Target, S23 ribosomal protein from Cyanobacteriota: MSYREQFIWKNRIALAIQCYQLTEHFPKSELYGLTSQIRSSCVSVPSNIAEGYGRKTKTEYIQFLHIALGSLRELDTQLIIAKEVKLANQELFIPVMGEVDRLQGILVSTLQKMKT

Starting minibinder: MTVKQAKRKLLRAARRLDRAADKVFEKAAPDDEDDDDIEWAVAGNPEVNKAAKEFVKALHEFQDVSDEELRR

Predicted structure:
């Protein structure tokens, strides 16, 4: 049994909490900008994976994983922008963006294996 | 409800979902054939589905409470 498959679920909540902690450092001028966007995207990842559970077909489950991957890629872009415009200390972005990259790899690998 | 209370409830729901999924993994054959069949077996399991619904509810409560606190 692959560690990667066991991790696809167990690490998703940590990312959302990390994003909430990171965005607490953002200036209030971003409250309805990147703070809101990052918080929405990081919650959408585990929410869509969990929404896939209990679906009637494997095809429906795969669709929710694709939505989660889309949200994760959106989050990656939002974090890159927030880092480039220096909304928080640079070192705070490193672990969060590392988790995003790792989860993207896990989701892509899982989806490739679940085709058909 | 406070942010701390909502976070605690979310972590508890996440642990319940993890345990439900782990039971499906424990029943999987040790020979592996395995990767996408096991992932689908977890996702289709009724106990996992029940725990996932509770997790989604707790996740959205955490989001709502935390966003309200930030806007204060």
């Amino acid at each position: 049994m692959s560690y990667r498959e066991q991790f696809i679920w167990k690490n998703r909540i940590a990312l959302a909490i990390q994003c909430y902690q990171l965005t607490e450092h953002f200036p209030k001028s971003e409250l309805y900008g990147l703070t809101s966007q990052i918080r929405s995207s990081c919650v959408s990842v585990p929410s869509n994976i969990a929404e896939g559970y209990g679906r009637k077909t494997k095809t429906e489950y795969i669709q929710f994983l694709h939505i989660a991957l889309g949200s994760l890629r959106e989050l990656d872009t939002q974090l890159i922008i927030a880092k480039e415009v220096k909304l928080a200390n640079q070192e705070l972005f490193i672990p969060v963006m590392g988790e995003v990259d790792r989860l993207q790899g896990i989701l892509v690998s899982t989806l490739q294996k679940m085709k058909t | 409800m406070t942010v701390k209370q909502a976070k605690r409830k979310l972590l508890r729901a996440a642990r319940r979902l993890d345990r439900a999924a782990d039971k499906v993994f424990e029943k999987a054959a040790p020979d592996d054939e395995d990767d996408d069949d096991i992932e689908w077996a977890v996702a289709g399991n009724p106990e996992v589905n029940k725990a996932a619904k509770e997790f989604v509810k707790a996740l959205h409560e955490f989001q709502d409470v935390s966003d309200e606190e930030l806007r204060r």

The site is largely helical. Binder helix 1 lies along target W9, K10, I13 and I17; helix 2 meets target K58, Y61, K113 and M114; and helix 3 runs from target Y53 past V43 to Y20 and L31. All structures and outcomes here are computed predictions, untested by experiment. Each mutant alters the current lead, the best binder so far.

## Mutant 1

Q: What comes of L to D at position 10, E to Q at 39, F to M at 62 and L to R at 70?

A: The set is predicted to be severely damaging and is dropped. The original residues touch target I13, Y61, Y20 and L31, respectively. Putting charges at two hydrophobic contacts may be costly, but there is no reliable model of the complex to show it.

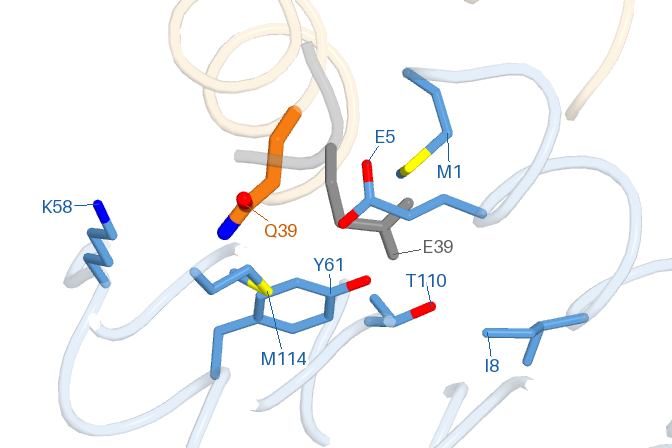
E to Q at position 39 near target Y61, T110 and M114, with the old side chain gray, the new orange and target residues blue. Each close-up shows one of several predicted models, with close polar atoms joined by dashes; the description keeps to bonds found in a majority of the models.

## Mutant 2

Q: What does A to N at position 14 do?

A: It is predicted to stabilize the complex, and this mutant becomes the current lead. Alanine only grazes target I13. Asparagine rests against it and hydrogen-bonds to target R12, including through backbone, so its longer, polar side chain probably fills underused space.

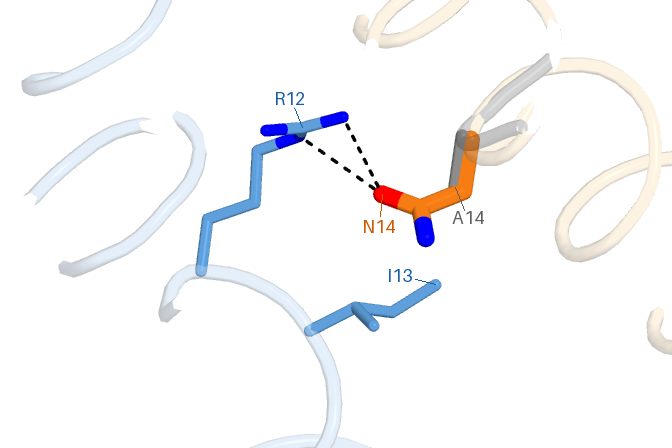
A to N at position 14, beside target R12 and I13.

## Mutant 3

Q: How about D to R at position 18, D to G at 22, L to F at 59 and Q to M at 63?

A: These are predicted to destabilize the complex greatly, leaving the binder's placement uncertain. The current lead keeps its aspartates, which form salt bridges with target R12 and K10. Losing both could explain the result, as could crowding near target V43.

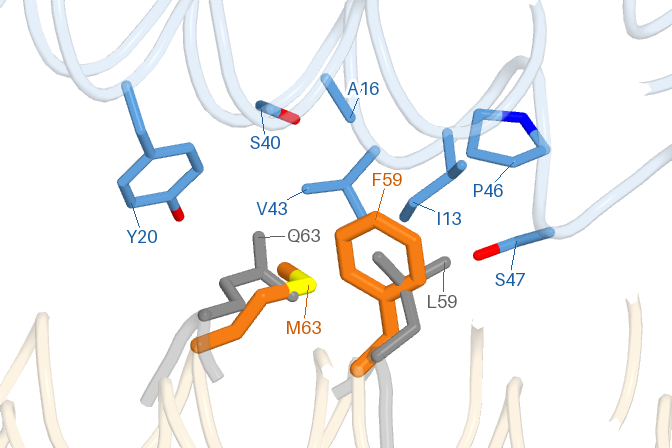
L to F at position 59 and Q to M at 63, near target Y20, V43 and P46.

## Mutant 4

Q: Does D to E at position 22 matter?

A: It is predicted to be tolerated, without benefit, so aspartate stays. The longer acid keeps the salt bridge to target K10, adds one to R4 and touches W9, yet the extra contacts bring no evident gain.

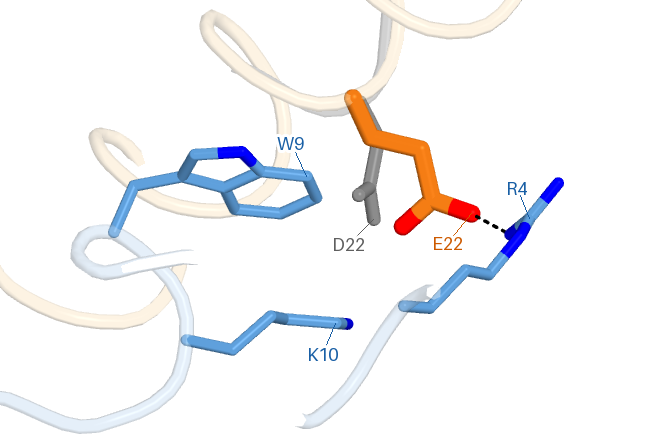
D to E at position 22, with target R4, W9 and K10.

## Mutant 5

Q: What follows from D to N at position 36?

A: The prediction is neutral, and the current lead stands. The amide loses the salt bridge to target K58 but still lies against K113 and M114, suggesting that this charge is dispensable.

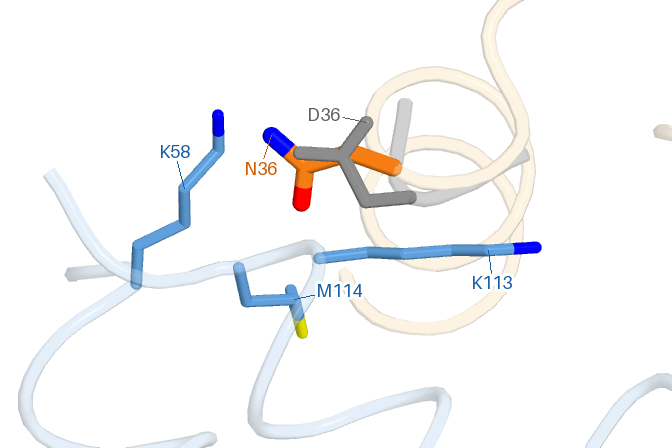
D to N at position 36, with target K58, K113 and M114.

## Mutant 6

Q: What happens with E to D at position 39, A to S at 43, Q to H at 63 and R to A at 71?

A: Heavy damage is predicted, and none is kept. The shorter acid loses hydrogen bonds to target I8 and Y61, serine loses the backbone bond to target G54, and alanine gives up target L31. Histidine hydrogen-bonds to target Y20, but binder D67 loses its bonds to target Y20 and R39. Any of these losses may contribute.

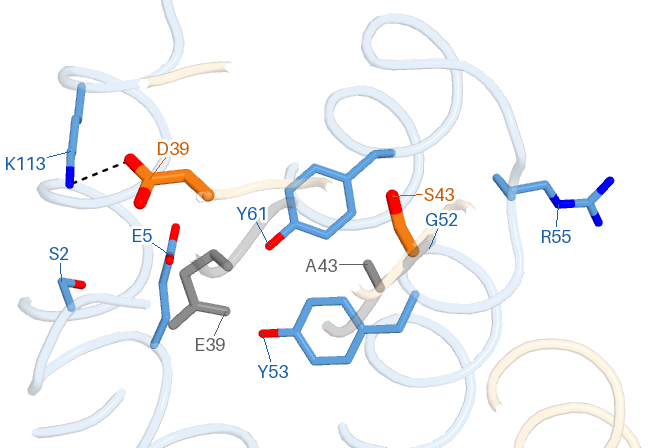
E to D at position 39 and A to S at 43, near target E5, Y53 and Y61.

## Mutant 7

Q: How does A to L at position 43 fare?

A: It is predicted to be tolerated, but is not adopted. Alanine sits against target Y53 and Y61, with a backbone bond to G54. Leucine contacts target R55 through K58 and Y61, while binder G44 bonds to the backbone of target R55, apparently an even trade.

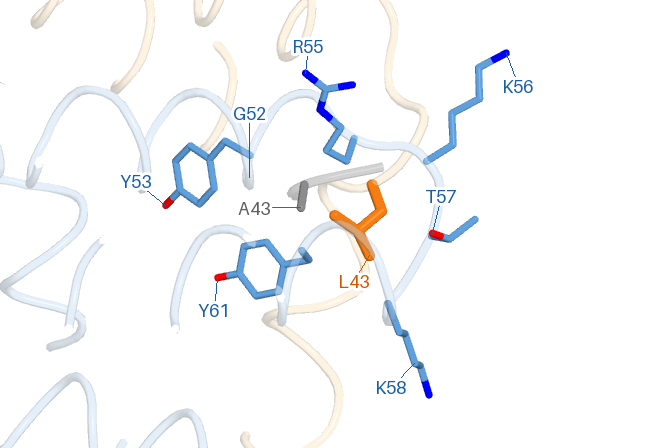
A to L at position 43 near target Y53, R55 and Y61, with the old binder overlaid on the new pose.

## Mutant 8

Q: And F to I at position 25?

A: Predicted stability is about unchanged, so phenylalanine remains. Isoleucine loses target Y3 but retains R4, F7 and W9, suggesting that an aromatic ring is unnecessary here.

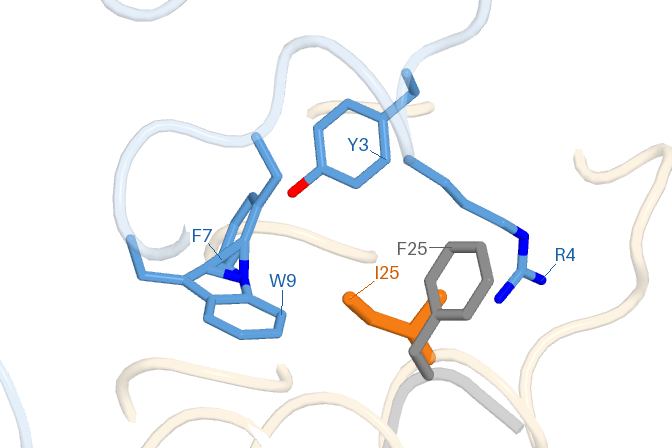
F to I at position 25, with target Y3, R4, F7 and W9.

## Mutant 9

Q: What results from L to I at position 11, E to Q at 26, A to S at 52 and L to N at 70?

A: The combination is predicted to be highly damaging and is discarded. Isoleucine meets target I13, glutamine loses a marginal contact with target R4, and serine keeps alanine's partners. Binder N70 and R71 no longer pack against target L31, and binder N14 loses its backbone bond to target R12, both plausible causes.

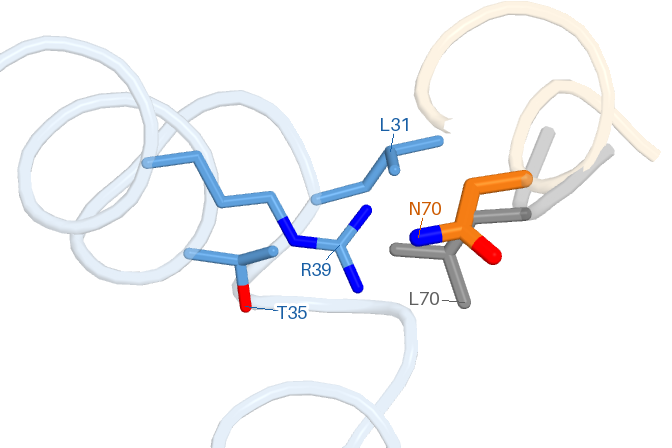
L to N at position 70, with target L31, T35 and R39.

## Mutant 10

Q: What about L to A at position 11, E to P at 39, V to F at 48 and R to Y at 72?

A: They are predicted to destabilize the complex sharply and are left behind. No dependable pose emerges. Proline may disrupt helix 2 where glutamate hydrogen-bonds to target I8 and Y61, and phenylalanine may crowd target Y53, but neither is tested alone.

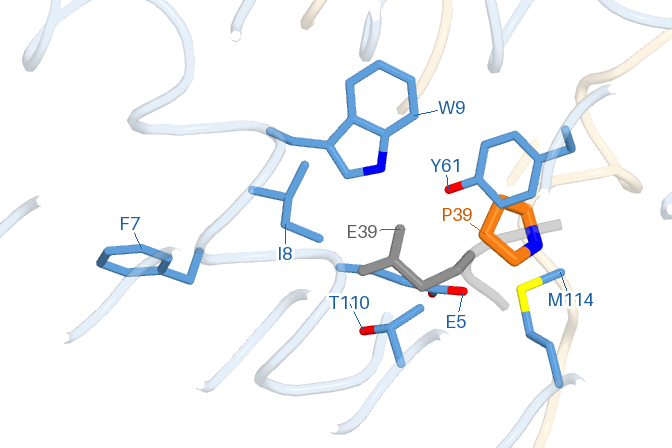
E to P at position 39, near target F7, I8 and Y61.

## Mutant 11

Q: What is the effect of A to Y at position 21?

A: It is predicted to be damaging, so alanine stays. Alanine nestles against target W9, whereas tyrosine finds no lasting partner. Binder V42 also loses target W9, and binder N14 its backbone bond to target R12. The rigid ring may fit poorly here.

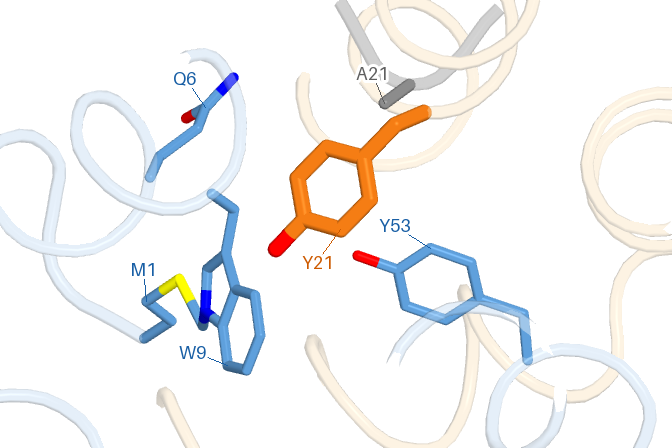
A to Y at position 21, near target W9 and Y53.

## Mutant 12

Q: How do F to A at position 25, F to Y at 55, D to E at 67 and L to R at 70 combine?

A: They are predicted to destabilize the complex and are not retained. Alanine keeps only target W9, tyrosine loses target A50, and glutamate loses target Y20 and R39. Arginine still touches target L31 but approaches target R39, where like charges may repel.

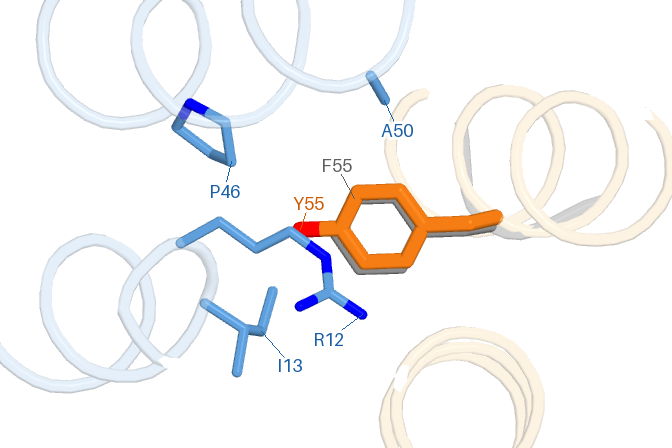
F to Y at position 55, with target R12, I13, P46 and A50.

## Mutant 13

Q: What does D to R at position 64 change?

A: The charge reversal is predicted to be neutral and is not carried forward. Neither residue makes lasting contact with the target, which probably explains the indifference.

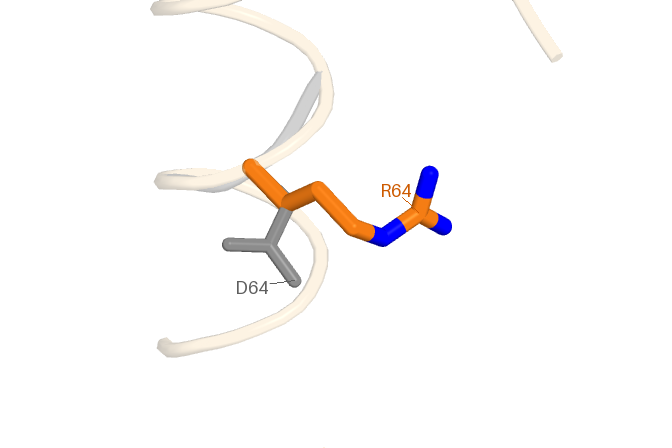
D to R at position 64, with no target residue close enough to draw.

## Mutant 14

Q: How does Q to K at position 63 turn out?

A: Lysine is predicted to be tolerated, leaving the current lead in place. Both side chains lean on target Y20 and V43, perhaps through their hydrocarbon stems.

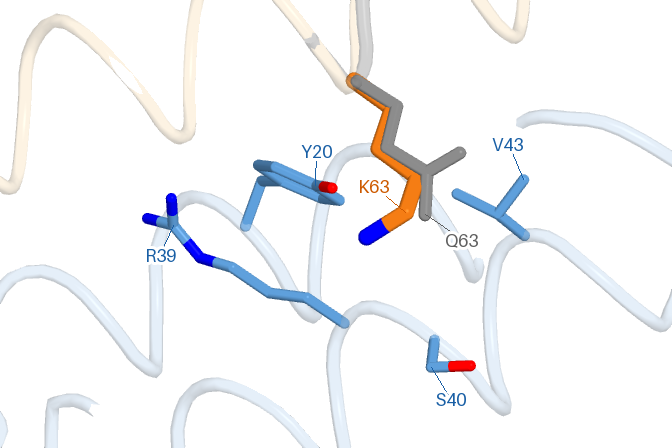
Q to K at position 63, near target Y20, R39 and V43.

## Mutant 15

Q: What comes of A to E at position 21, F to L at 25, F to W at 62 and L to H at 70?

A: Together they are predicted to be advantageous, and all four enter the current lead. Glutamate, more flexible than the tyrosine tried earlier, keeps target W9 while adding a salt bridge to R12 and a hydrogen bond to Y53. Leucine retains target F7 and W9, tryptophan extends from target Y20 onto A16 and I17, and histidine touches target L31 and R39. Binder N14 loses its backbone bond to target R12. No single substitution can be credited.

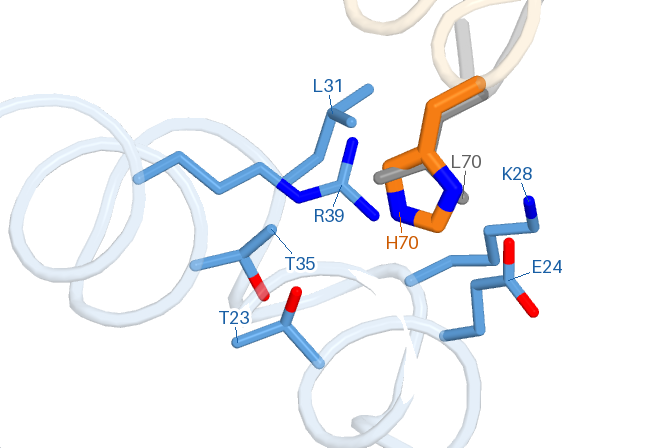
L to H at position 70, near target L31, T35 and R39.

## Mutant 16

Q: What happens with L to I at position 11 alone?

A: It is predicted to be tolerated, with no gain, so leucine stays. Leucine merely brushes target I13 and I17, and isoleucine only I13, suggesting a peripheral position.

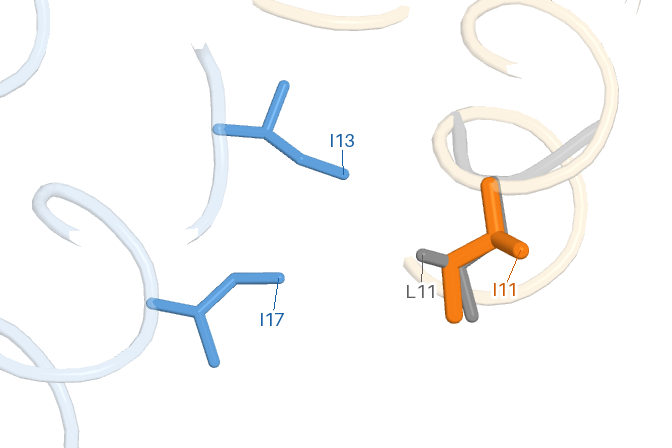
L to I at position 11, with target I13 and I17.

## What the predictions favor

The best design overall is mutant 15, which carries N14, E21, L25, W62 and H70 and is predicted to be far better than the start.

Final sequence: MTVKQAKRKLLRANRRLDRAEDKVLEKAAPDDEDDDDIEWAVAGNPEVNKAAKEFVKALHEWQDVSDEEHRR

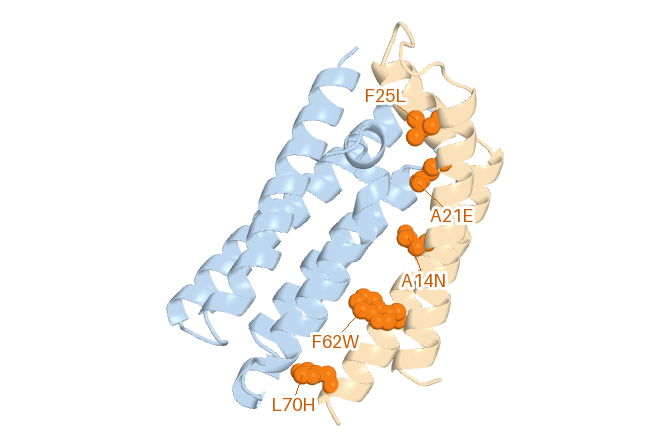
The final complex, with the target pale blue, the binder pale orange and side chains that differ from the start as orange spheres.

The predictions favor polar and acidic binder residues at 14, 18 and 21 around target R12, and either acid at 22 facing target K10. Hydrophobic binder residues supply much of the packing: 25 on target F7 and W9, W40 and A43 on target Y61, F55 and L59 around target P46, and W62 on target A16, I17 and Y20. The favored design also keeps binder E39 near target K113, binder D67 bonded to target Y20 and R39, and binder 70 and 71 against target L31. Binder positions 11, 36, 43, 63 and 64 allow some variation.

The predictions disfavor tyrosine at binder position 21. Less certainly, since these substitutions come in groups, they argue against removing the acids at 18 and 22, putting proline in helix 2, shrinking 25 to alanine, or placing arginine at 70 beside target R39.